Fitting a nanobody to a phosphoserine phosphatase

A surface that mixes aromatic and aliphatic side chains with charges and exposed backbone poses a double problem: a binder must cover the greasy parts without leaving buried polar groups unpaired. Such was the site on putative phosphoserine phosphatase 2 from Hydrogenobacter thermophilus, and the binder was a nanobody (VHH). All structures and binding outcomes here were predicted by computation, not measured.

Target sequence: MKRLYLVRHAQSEYNEKGIFQGRLDSDLTPLGFVQARLLAREFLKKKVDIIYSSPQRRAYKTALTISDMLGTQLVVDERLREMSFGEYEGKHFWSMLEAHKDVFLNWLSNPVKHPLPTQESMEEFEKRVRSFLEDVKSSHYQNMLIVAHGGTLHAIVCLLTGIGLENLWNIHMDNAGITEIHMEGEKSTLVYLNKLCHTRQLT

Starting nanobody: QLQLVESGGGLVQAGGSMRLSCAASRNIVVYVMGWHRQAPGKQRELVAKIFRTNPDYADSVKGRFTISRDNTKNTVYLQMNSLKVEDTAVYYCAAQDRFTNQLYWGQGTQVTVSS

Modelled complex:
Amino acid sequence: MKRLYLVRHAQSEYNEKGIFQGRLDSDLTPLGFVQARLLAREFLKKKVDIIYSSPQRRAYKTALTISDMLGTQLVVDERLREMSFGEYEGKHFWSMLEAHKDVFLNWLSNPVKHPLPTQESMEEFEKRVRSFLEDVKSSHYQNMLIVAHGGTLHAIVCLLTGIGLENLWNIHMDNAGITEIHMEGEKSTLVYLNKLCHTRQLT
Amino acid sequence: QLQLVESGGGLVQAGGSMRLSCAASRNIVVYVMGWHRQAPGKQRELVAKIFRTNPDYADSVKGRFTISRDNTKNTVYLQMNSLKVEDTAVYYCAAQDRFTNQLYWGQGTQVTVSS
């Protein structure tokens, strides 16, 4: 049996500003560094054989903080990058609701049927996430920590549980939130979604 | 911009109940709605939040507090039962951006629990 711990990166500068990031890059906030340290303390209580991280700064710095505290090896994997949101990157969440309401609401309801114009195609997004998951399934590591982004981690949940990518936005994860999945053969069990007890008082 | 206005606070005896309301100026369907509180000399803390119909509670309030939302009225509620003196705080309504996690705050309403 394999244990996957999915961690959404700690708060970034663009999270704090309400900016839709995708492939845009920003650093952790002071609160984000506190969240990363609390994540690391939580993972001292768990067995973690390897850490995989998105290369993007917000995820990498979160993962590095955990890796440094645990003494566990950290591997950067390009397949863990956030979905590209194309021309919508850099926009405030609020302006999406005002200027792009119908496009945005349709996308939230079913991003497979209603992708954002100019986003990374759902087919390419699914392909790279599945490619990463095939390596996870064949890995000799039993306890793996994955530090990445909302879209990418939601996709991992959707694909492993079989609910499909149409449900990508029917899942919610907070910065520094922890999700736990157990894998046994082709069967996966969602054990805990978006656990926050380690950071709940930091809002 | 989204405006949040809390009501329903005040003075209540320990063991009593109180219901807070939060009226939003715009549609709240796309937000994770929540309540936070700040006691004198303490940092603001999450009390409860609700994503669609799925609530999440701080351990200190589980079983005593219930969050709910009415999307047709753009209103969020916090039903507080079995109130304790340590529940005394300013209670803030919050709307959380589902993607960036940024929080947008109301002005707050005082809840005072007397012994």
């Amino acid at each position: 049996m394999k244990r996957l711990y999915l961690v959404r990166h700690a708060q970034s500068e663009y999270n704090e500003k309400g900016i839709f990031q995708g492939r845009l890059d920003s650093d952790l906030t002071p609160l984000g560094f506190v969240q990363a340290r609390l994540l690391a303390r939580e993972f001292l209580k768990k067995k973690v054989d390897i850490i995989y991280s998105s290369p993007q700064r917000r995820a990498y710095k979160t993962a590095l903080t955990i890796s440094d505290m645990l003494g566990t090896q950290l591997v950067v994997d390009e397949r863990l990058r956030e979905m590209s949101f194309g021309e919508y990157e850099g926009k405030h969440f609020w302006s999406m609701l005002e200027a792009h309401k119908d496009v945005f609401l349709n996308w939230l309801s079913n991003p497979v049927k209603h992708p954002l114009p100019t986003q990374e195609s759902m087919e390419e997004f699914e392909k790279r996430v599945r490619s990463f998951l095939e390596d996870v399934k064949s890995s000799h590591y039993q306890n793996m920590l994955i530090v990445a982004h909302g879209g990418t981690l939601h996709a991992i949940v959707c694909l492993l549980t079989g609910i499909g990518l149409e449900n990508l936005w029917n899942i919610h994860m907070d910065n520094a939130g922890i999700t736990e999945i157990h894998m046994e053969g082709e069967k996966s069990t969602l054990v805990y979604l978006n656990k926050l007890c380690h950071t709940r008082q930091l809002t | 911009q989204l405006q949040l206005v809390e009501s329903g606070g005040g003075l209540v005896q320990a063991g009593g109940s109180m219901r807070l309301s939060c009226a939003a100026s715009r549609n709240i369907v796309v937000y994770v709605m929540g309540w936070h509180r700040q006691a004198p000399g303490k940092q603001r803390e999450l009390v409860a939040k609700i994503f669609r119909t799925n609530p999440d509670y701080a351990d200190s309030v589980k079983g005593r507090f219930t969050i709910s939302r009415d999307n047709t009225k753009n209103t969020v509620y916090l039903q507080m039962n079995s109130l304790k003196v340590e529940d005394t705080a300013v209670y803030y309504c919050a709307a959380q951006d589902r993607f960036t996690n940024q929080l947008y705050w109301g002005q707050g309403t005082q809840v005072t629990v007397s012994s």

Numbering runs sequentially along each chain and follows no antibody scheme. The starting model used all three binding loops, CDR1, CDR2 and CDR3. Each trial made one or more replacements in the current lead, the best nanobody up to that point, and was compared with it.

Trial 1 made the replacement Asn101→Trp in CDR3. The asparagine had hydrogen-bonded to the target's Arg8 and Asn175 backbone while resting against Asp174 and Asn175. The variant was predicted to bind far worse. No reliable binding arrangement emerged, plausibly because a bulky indole could not reproduce the close polar fit of a small amide.

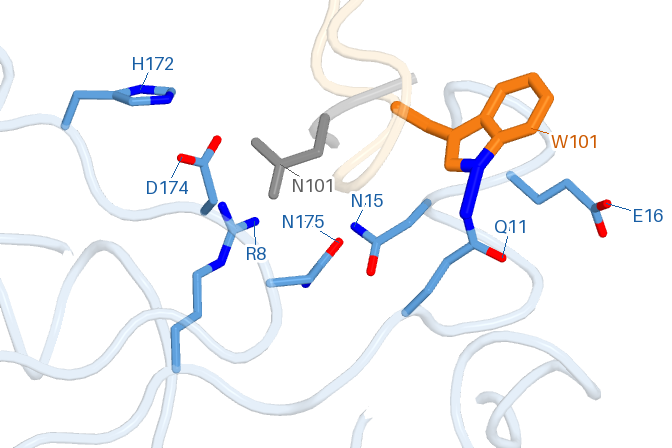
Asn101→Trp, with the old side chain gray, the new one orange, and target residues including Arg8, Asp174 and Asn175 blue. These views use one predicted model apiece and draw its polar contacts as dashes; the text counts only contacts that most of the models share.

Trial 2 combined Phe99→Tyr with Asn101→Phe. Asn101 had the polar partners just described, while Phe99 lay among the target's Phe20, Phe93, Phe104, Trp107, Leu108 and Trp169, its backbone bonded to Arg8. The predicted effect was strongly negative. The complex could not be modelled with confidence. Losing the amide again may have sufficed, so the cost of adding a hydroxyl in the hydrophobic cluster remained unknown.

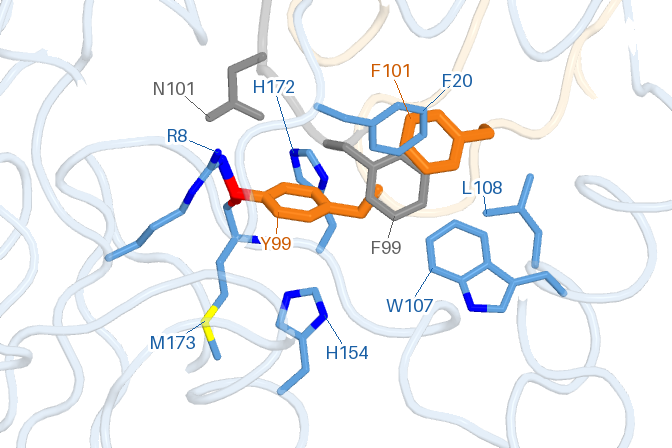
Phe99→Tyr and Asn101→Phe, with target residues including Arg8, Phe20 and Trp107.

Trial 3 paired Arg98→Met with Leu103→Glu in CDR3. The arginine had hydrogen-bonded to the backbone of target Trp169, and the leucine had only grazed target Thr203. The pair was computed to be favorable and became the current lead. Met98 lay against target Trp169, whose backbone now bonded to binder Arg52, and Glu103 had no stable partner. Binder Lys49 lost its salt bridge to target Asp174. A flexible nonpolar chain may have suited the tryptophan, though neither replacement was tested alone.

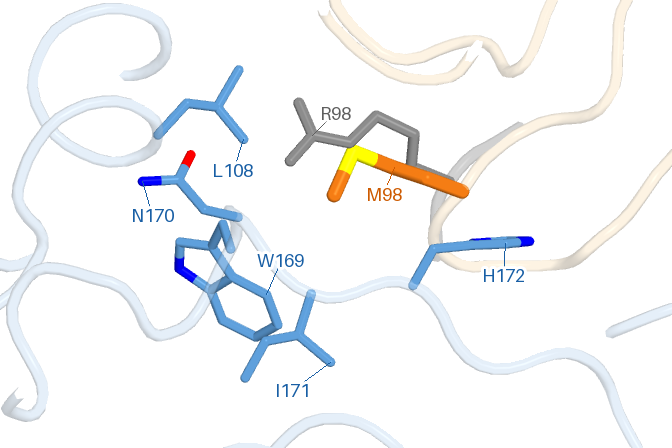
Arg98→Met, with target residues including Leu108, Trp169 and His172.

Trial 4 introduced Gln96→Lys and Asn101→Gly in CDR3. Both old residues had met target Asp174, the glutamine through a hydrogen bond. The modelled interaction got weaker. The nanobody adopted a different pose in which neither new residue held a contact. Glycine could not supply the side-chain bonds of Asn101, a likely cause, although the lysine's share could not be separated.

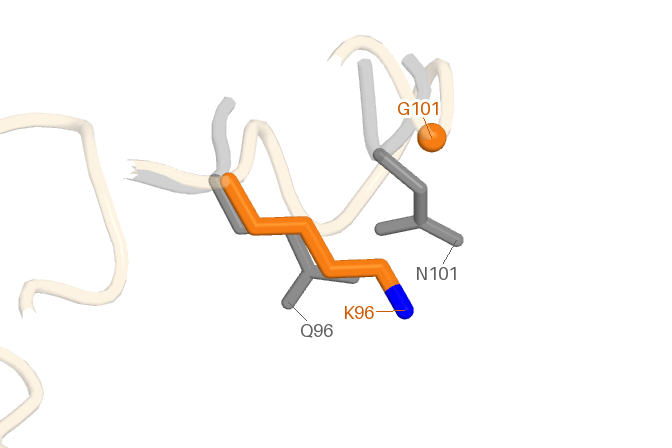
Asn101→Gly and Gln96→Lys, with the old binder laid onto the new pose and no target residue near enough to draw.

Trial 5 tested Val29→Ile in CDR1 with Asp97→Phe and Gln102→Pro in CDR3. The old residues had, respectively, leaned on target Leu105, brushed target Phe93 and bonded to the backbone of target Glu16. The set was predicted to diminish binding greatly. Phe97 reached the target's Phe20, Phe93, Trp94 and Leu108, but the pose shifted, Ile29 scarcely met Leu105 and Pro102 held nothing. The new hydrophobic contact apparently did not repay the disturbance, to which proline's rigid backbone may have contributed.

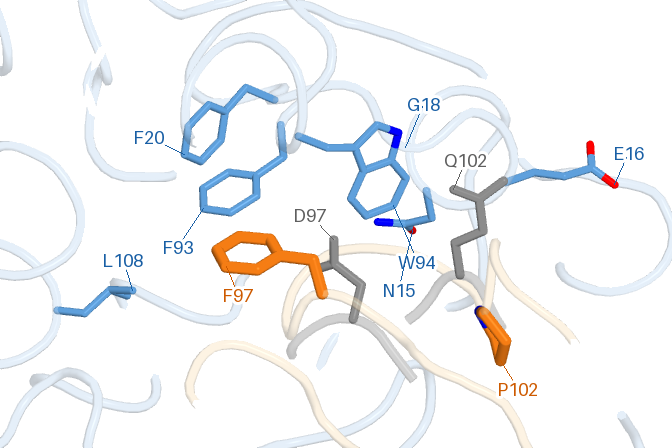
Asp97→Phe and Gln102→Pro, with target residues including Glu16, Phe93 and Trp94.

Trial 6 brought together Val29→Ile, Val30→Ala and Gln96→Lys. Val29 had touched target Leu105, Val30 target Phe93 and Leu108, and Gln96 target Asp174. The combination was computed to be highly unfavorable. The nanobody sat differently, with Ile29 grazing target His172 and the other two lacking steady partners. Altering two loops at once may have unsettled it, but the contacts singled out no culprit.

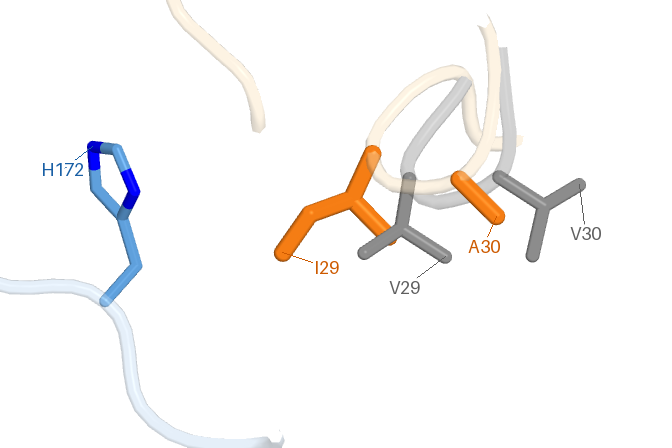
Val29→Ile and Val30→Ala near target His172, with the old binder laid onto the new pose.

Trial 7 made only Asp97→Asn, at a residue in marginal contact with target Phe93. Predicted binding was essentially unchanged, and the current lead stayed. Asn97 was equally peripheral, suggesting that the charge mattered little. The binder's N-terminus gained contact with target Trp94, while its Thr100 lost a backbone hydrogen bond to target Asn15.

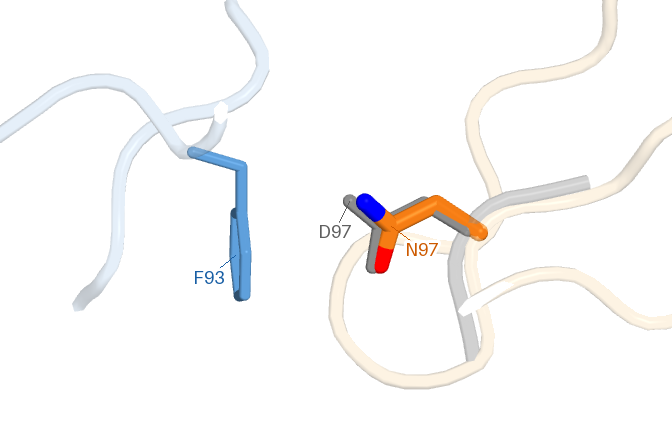
Asp97→Asn beside target Phe93.

Trial 8 combined Arg26→Val and Val32→Leu in CDR1 with Thr100→Tyr in CDR3. Arg26 had lain on target Trp94 and formed a salt bridge with target Glu98. Val32 had touched target His172, and Thr100 target Asn15 and Gly18. The variant was predicted to bind much worse. It had no dependable pose, leaving the lost salt bridge and crowding by larger side chains as possible explanations.

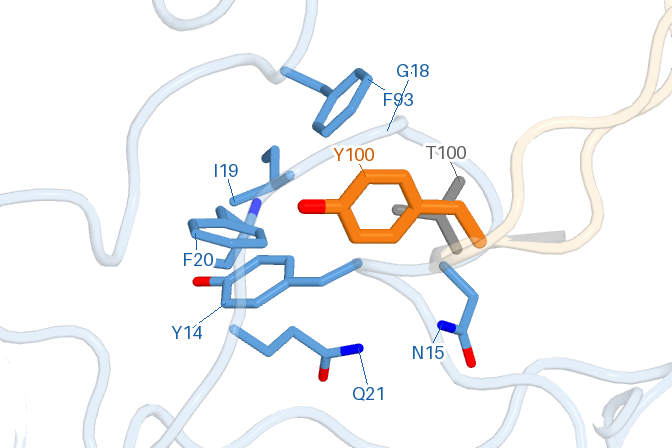
Thr100→Tyr, with target residues including Asn15, Gly18 and Ile19.

Trial 9 changed all three loops through Val30→Phe, Arg52→Val and Gln96→Tyr. Val30 had rested on target Phe93 and Leu108, while Arg52 and Gln96 had hydrogen-bonded to the target's Trp169 backbone and Asp174, respectively. The modelled interaction got far weaker. The nanobody's placement became uncertain, perhaps because two polar partners were removed while two bulky rings needed room.

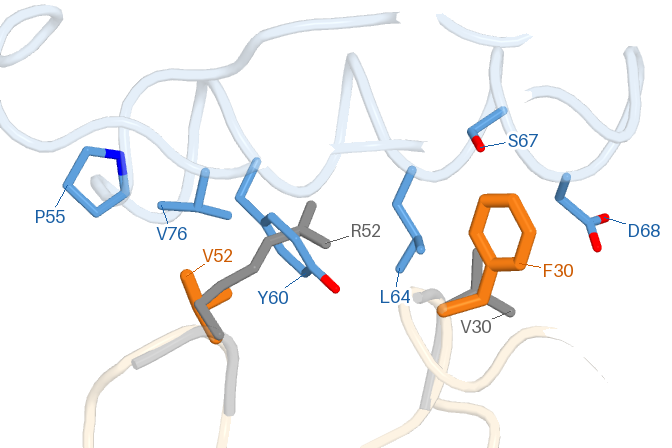
Val30→Phe and Arg52→Val, with the old binder laid onto the new pose and target residues including Tyr60, Leu64 and Asp68.

Trial 10 made the single replacement Met98→Leu, where methionine had lain against target Trp169. The predicted effect was negative. Leucine lost that contact and only skimmed the target's Arg8 and His172, while binder Thr100 and Asn101 also lost some packing. Since both side chains are nonpolar and similar in size, shape probably mattered, with the unbranched methionine reaching where leucine could not.

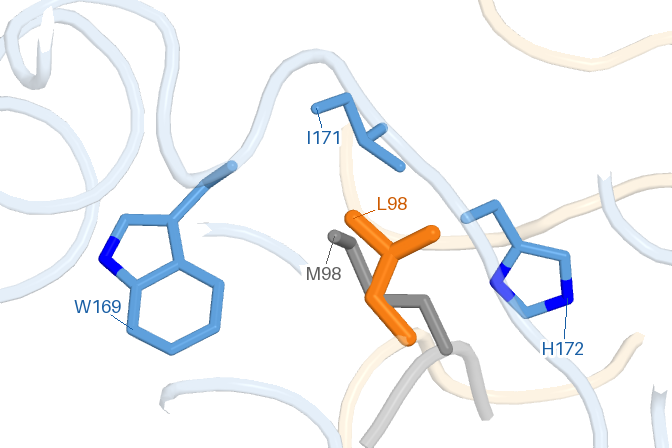
Met98→Leu, with target Trp169, Ile171 and His172.

Trial 11 joined Val29→Ile, Gln96→Lys and Gln102→Leu. The valine had touched target Leu105, and the glutamines had bonded to the target's Asp174 and Glu16 backbone, respectively. The set was predicted to boost binding and became the current lead. Ile29 spanned target Leu105 and Leu108, Lys96 formed a salt bridge with target Asp174, and Leu102 rested on target Glu16. Charge pairing and wider nonpolar contact may both have helped. Ile29 and Lys96 had also appeared in trial 6, so their value seemed to depend on the accompanying replacements.

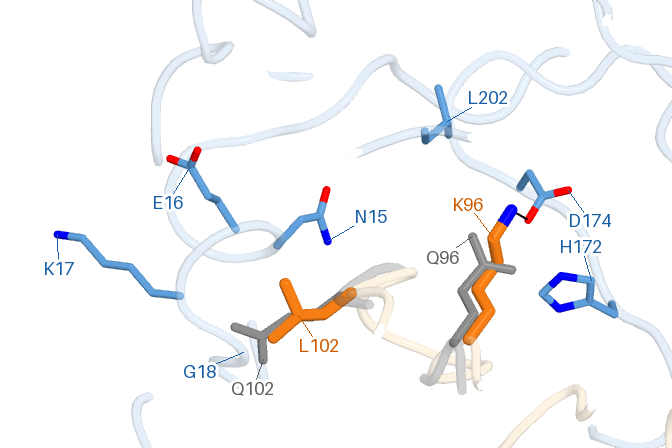
Gln102→Leu and Gln96→Lys, with target residues including Glu16 and Asp174.

Trial 12 repeated Asp97→Asn in this new background, where the aspartate still only brushed target Phe93. The replacement was computed to be about neutral and was not kept. Asn97 made the same faint contact, with small rearrangements elsewhere, again suggesting that acid and amide served equally here.

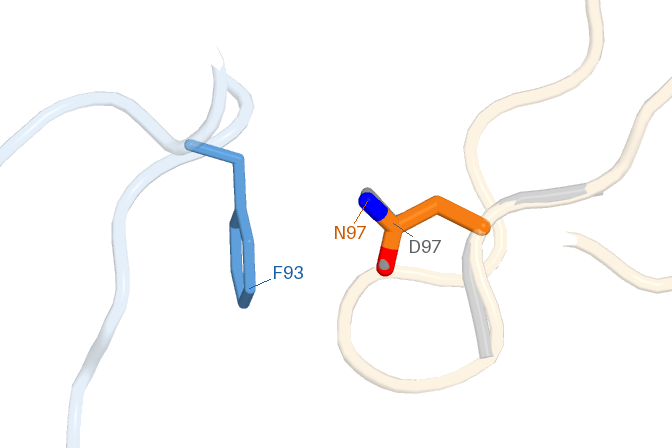
Asp97→Asn, shown with target Phe93.

Trial 13 tested Val30→Ala alone. The valine had been in contact with the target's Phe93, Leu97 and Leu108. The variant was predicted to bind better and became the current lead. Alanine kept only the Phe93 contact, so the contacts did not explain the gain. A smaller residue may have eased the fit beside binder Ile29. Notably, this design differed from that of trial 6 only in having leucine rather than glutamine at position 102, showing how strongly the predictions depended on context.

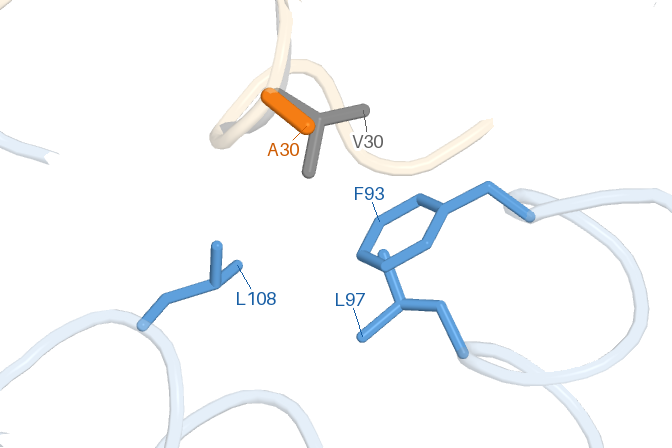
Val30→Ala, with target Phe93, Leu97 and Leu108.

Trial 14 paired Lys96→Gln with Met98→Pro. The lysine had formed the salt bridge to target Asp174, and the methionine had covered target Trp169. The pair was computed to be unfavorable. Gln96 hydrogen-bonded to the target's His172 and Asp174, and Pro98 met target Phe93 instead of Trp169. These contacts seemingly did not make up for those surrendered, and proline may also have constrained the loop.

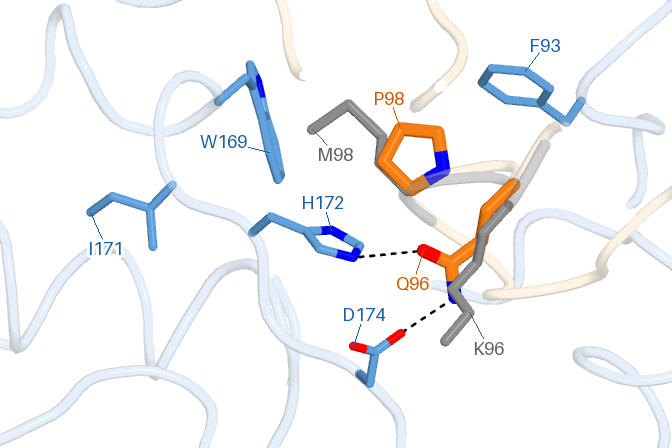
Met98→Pro and Lys96→Gln, with target residues including Phe93, Trp169 and Asp174.

Trial 15 introduced Phe51→Ile, Met98→Leu and Leu102→Arg. Phe51, in CDR2, had lain across the target's Asn170, Ile171 and His172. Met98 had touched target Trp169, while Leu102 by now only skirted target Asn15, Glu16 and Gly18. The predicted effect was severely negative. No convincing complex formed in the model. Leu98 had already been unfavorable alone, and losing the flat ring or adding a charge may have compounded that.

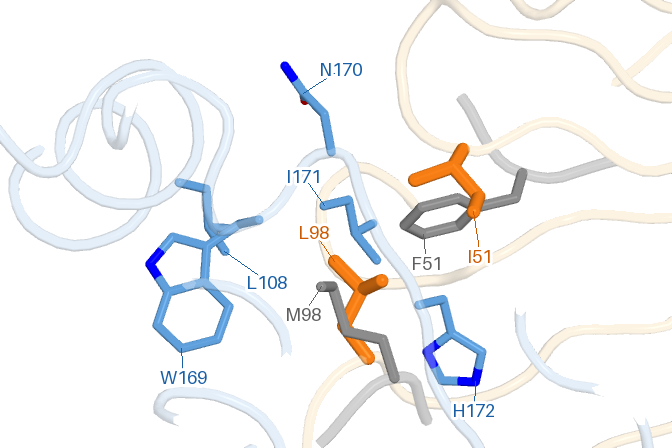
Phe51→Ile and Met98→Leu, with target residues including Trp169, Asn170 and His172.

Trial 16 combined Arg52→Thr with Leu102→His. The CDR2 arginine had hydrogen-bonded to the target's Asn170 and Trp169 backbone, and the leucine had sat loosely near target Glu16. The modelled interaction got weaker. His102 bonded to the backbone of target Glu16 and touched Gly18, but Thr52 found no lasting partner. Threonine was probably too short to replace arginine, a loss that may have outweighed the histidine's new contacts.

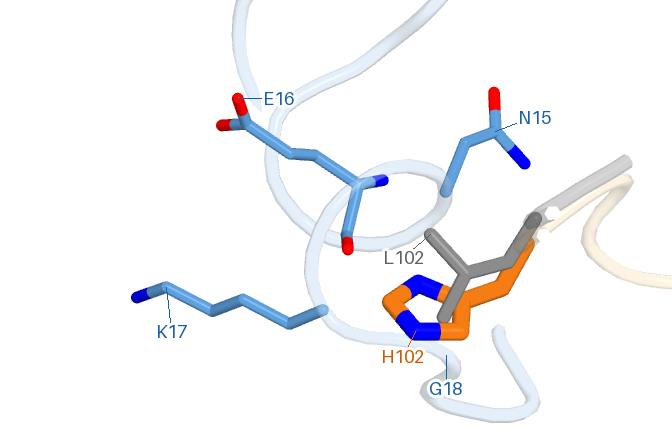
Leu102→His, with target Asn15, Glu16, Lys17 and Gly18.

Trial 17 tested Arg26→Ile with Met98→Tyr. Arg26 had engaged target Trp94 and Glu98, and Met98 target Trp169. The pair was predicted to diminish binding. Ile26 kept both neighbors but could form no salt bridge, while Tyr98 made only glancing contacts with the target's Arg8, Leu108, Trp169 and His172. Either the missing charge or the ring's looser fit could have been responsible.

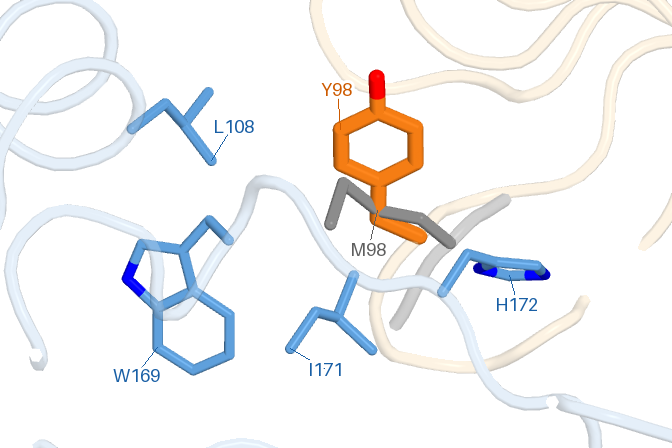
Met98→Tyr, with target Leu108, Trp169, Ile171 and His172.

Trial 18 made Asp56→Glu in CDR2 together with Asp97→Gly and Leu102→Gln. Neither aspartate had held a steady target contact, and the leucine had lain at the edge of target Asn15, Glu16 and Gly18. The variant was predicted to bind far worse. It could not be placed reliably, which the old contacts did little to explain. Glycine may have loosened CDR3, and restoring Gln102 recreated the combination with Ile29, Ala30 and Lys96 seen in trial 6.

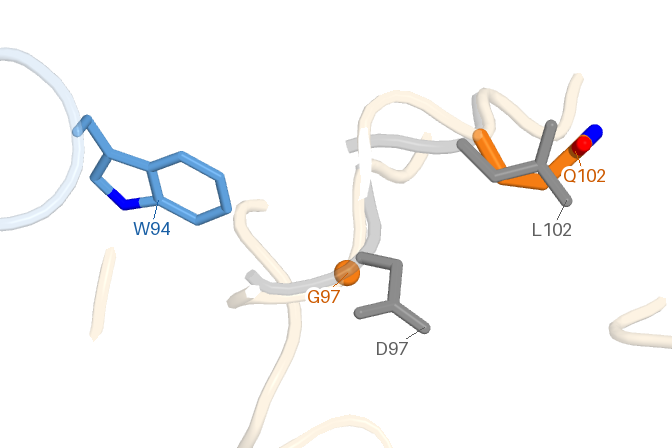
Leu102→Gln and Asp97→Gly, with target Trp94 and the old binder laid onto the new pose.

The best design was therefore that of trial 13, carrying Val29→Ile, Val30→Ala, Gln96→Lys, Arg98→Met, Gln102→Leu and Leu103→Glu. It was predicted to bind far better than the starting nanobody, and its interface was modelled with confidence.

Final nanobody: QLQLVESGGGLVQAGGSMRLSCAASRNIIAYVMGWHRQAPGKQRELVAKIFRTNPDYADSVKGRFTISRDNTKNTVYLQMNSLKVEDTAVYYCAAKDMFTNLEYWGQGTQVTVSS

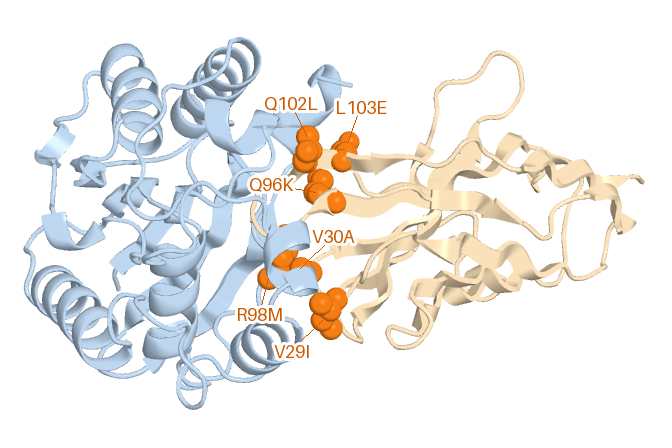
The whole final complex, with the target pale blue, the binder pale orange and the side chains that differ from the start as orange spheres.

The predictions favored a binder whose CDR3 matched both the greasy and the polar parts of the site. Phe99 sat in the target's aromatic cluster, and a flexible, unbranched Met98 lay on target Trp169. The small amide of Asn101 bonded to target Arg8 and Asn175, a positive Lys96 paired with target Asp174, and a compact Thr100 fitted against target Asn15 and Gly18.

In CDR1, the favored design placed Arg26 against target Trp94 and Glu98, an aliphatic Ile29 on target Leu105 and Leu108, and a small Ala30 on target Phe93. Ile29, Ala30 and Lys96 together were favored with leucine at position 102, but not with glutamine. In CDR2, the ring of Phe51 and the long hydrogen-bond donor Arg52 covered the target from Trp169 to His172.

Single replacements argued against tryptophan at binder position 101 and leucine at 98, while position 97 accepted either aspartate or asparagine. With less certainty, because the replacements came in groups, the predictions also disfavored other substitutes for Asn101, removing Arg26, Phe51 or Arg52, adding rings at 30, 96, 97, 98 or 100, and putting glycine or proline into CDR3.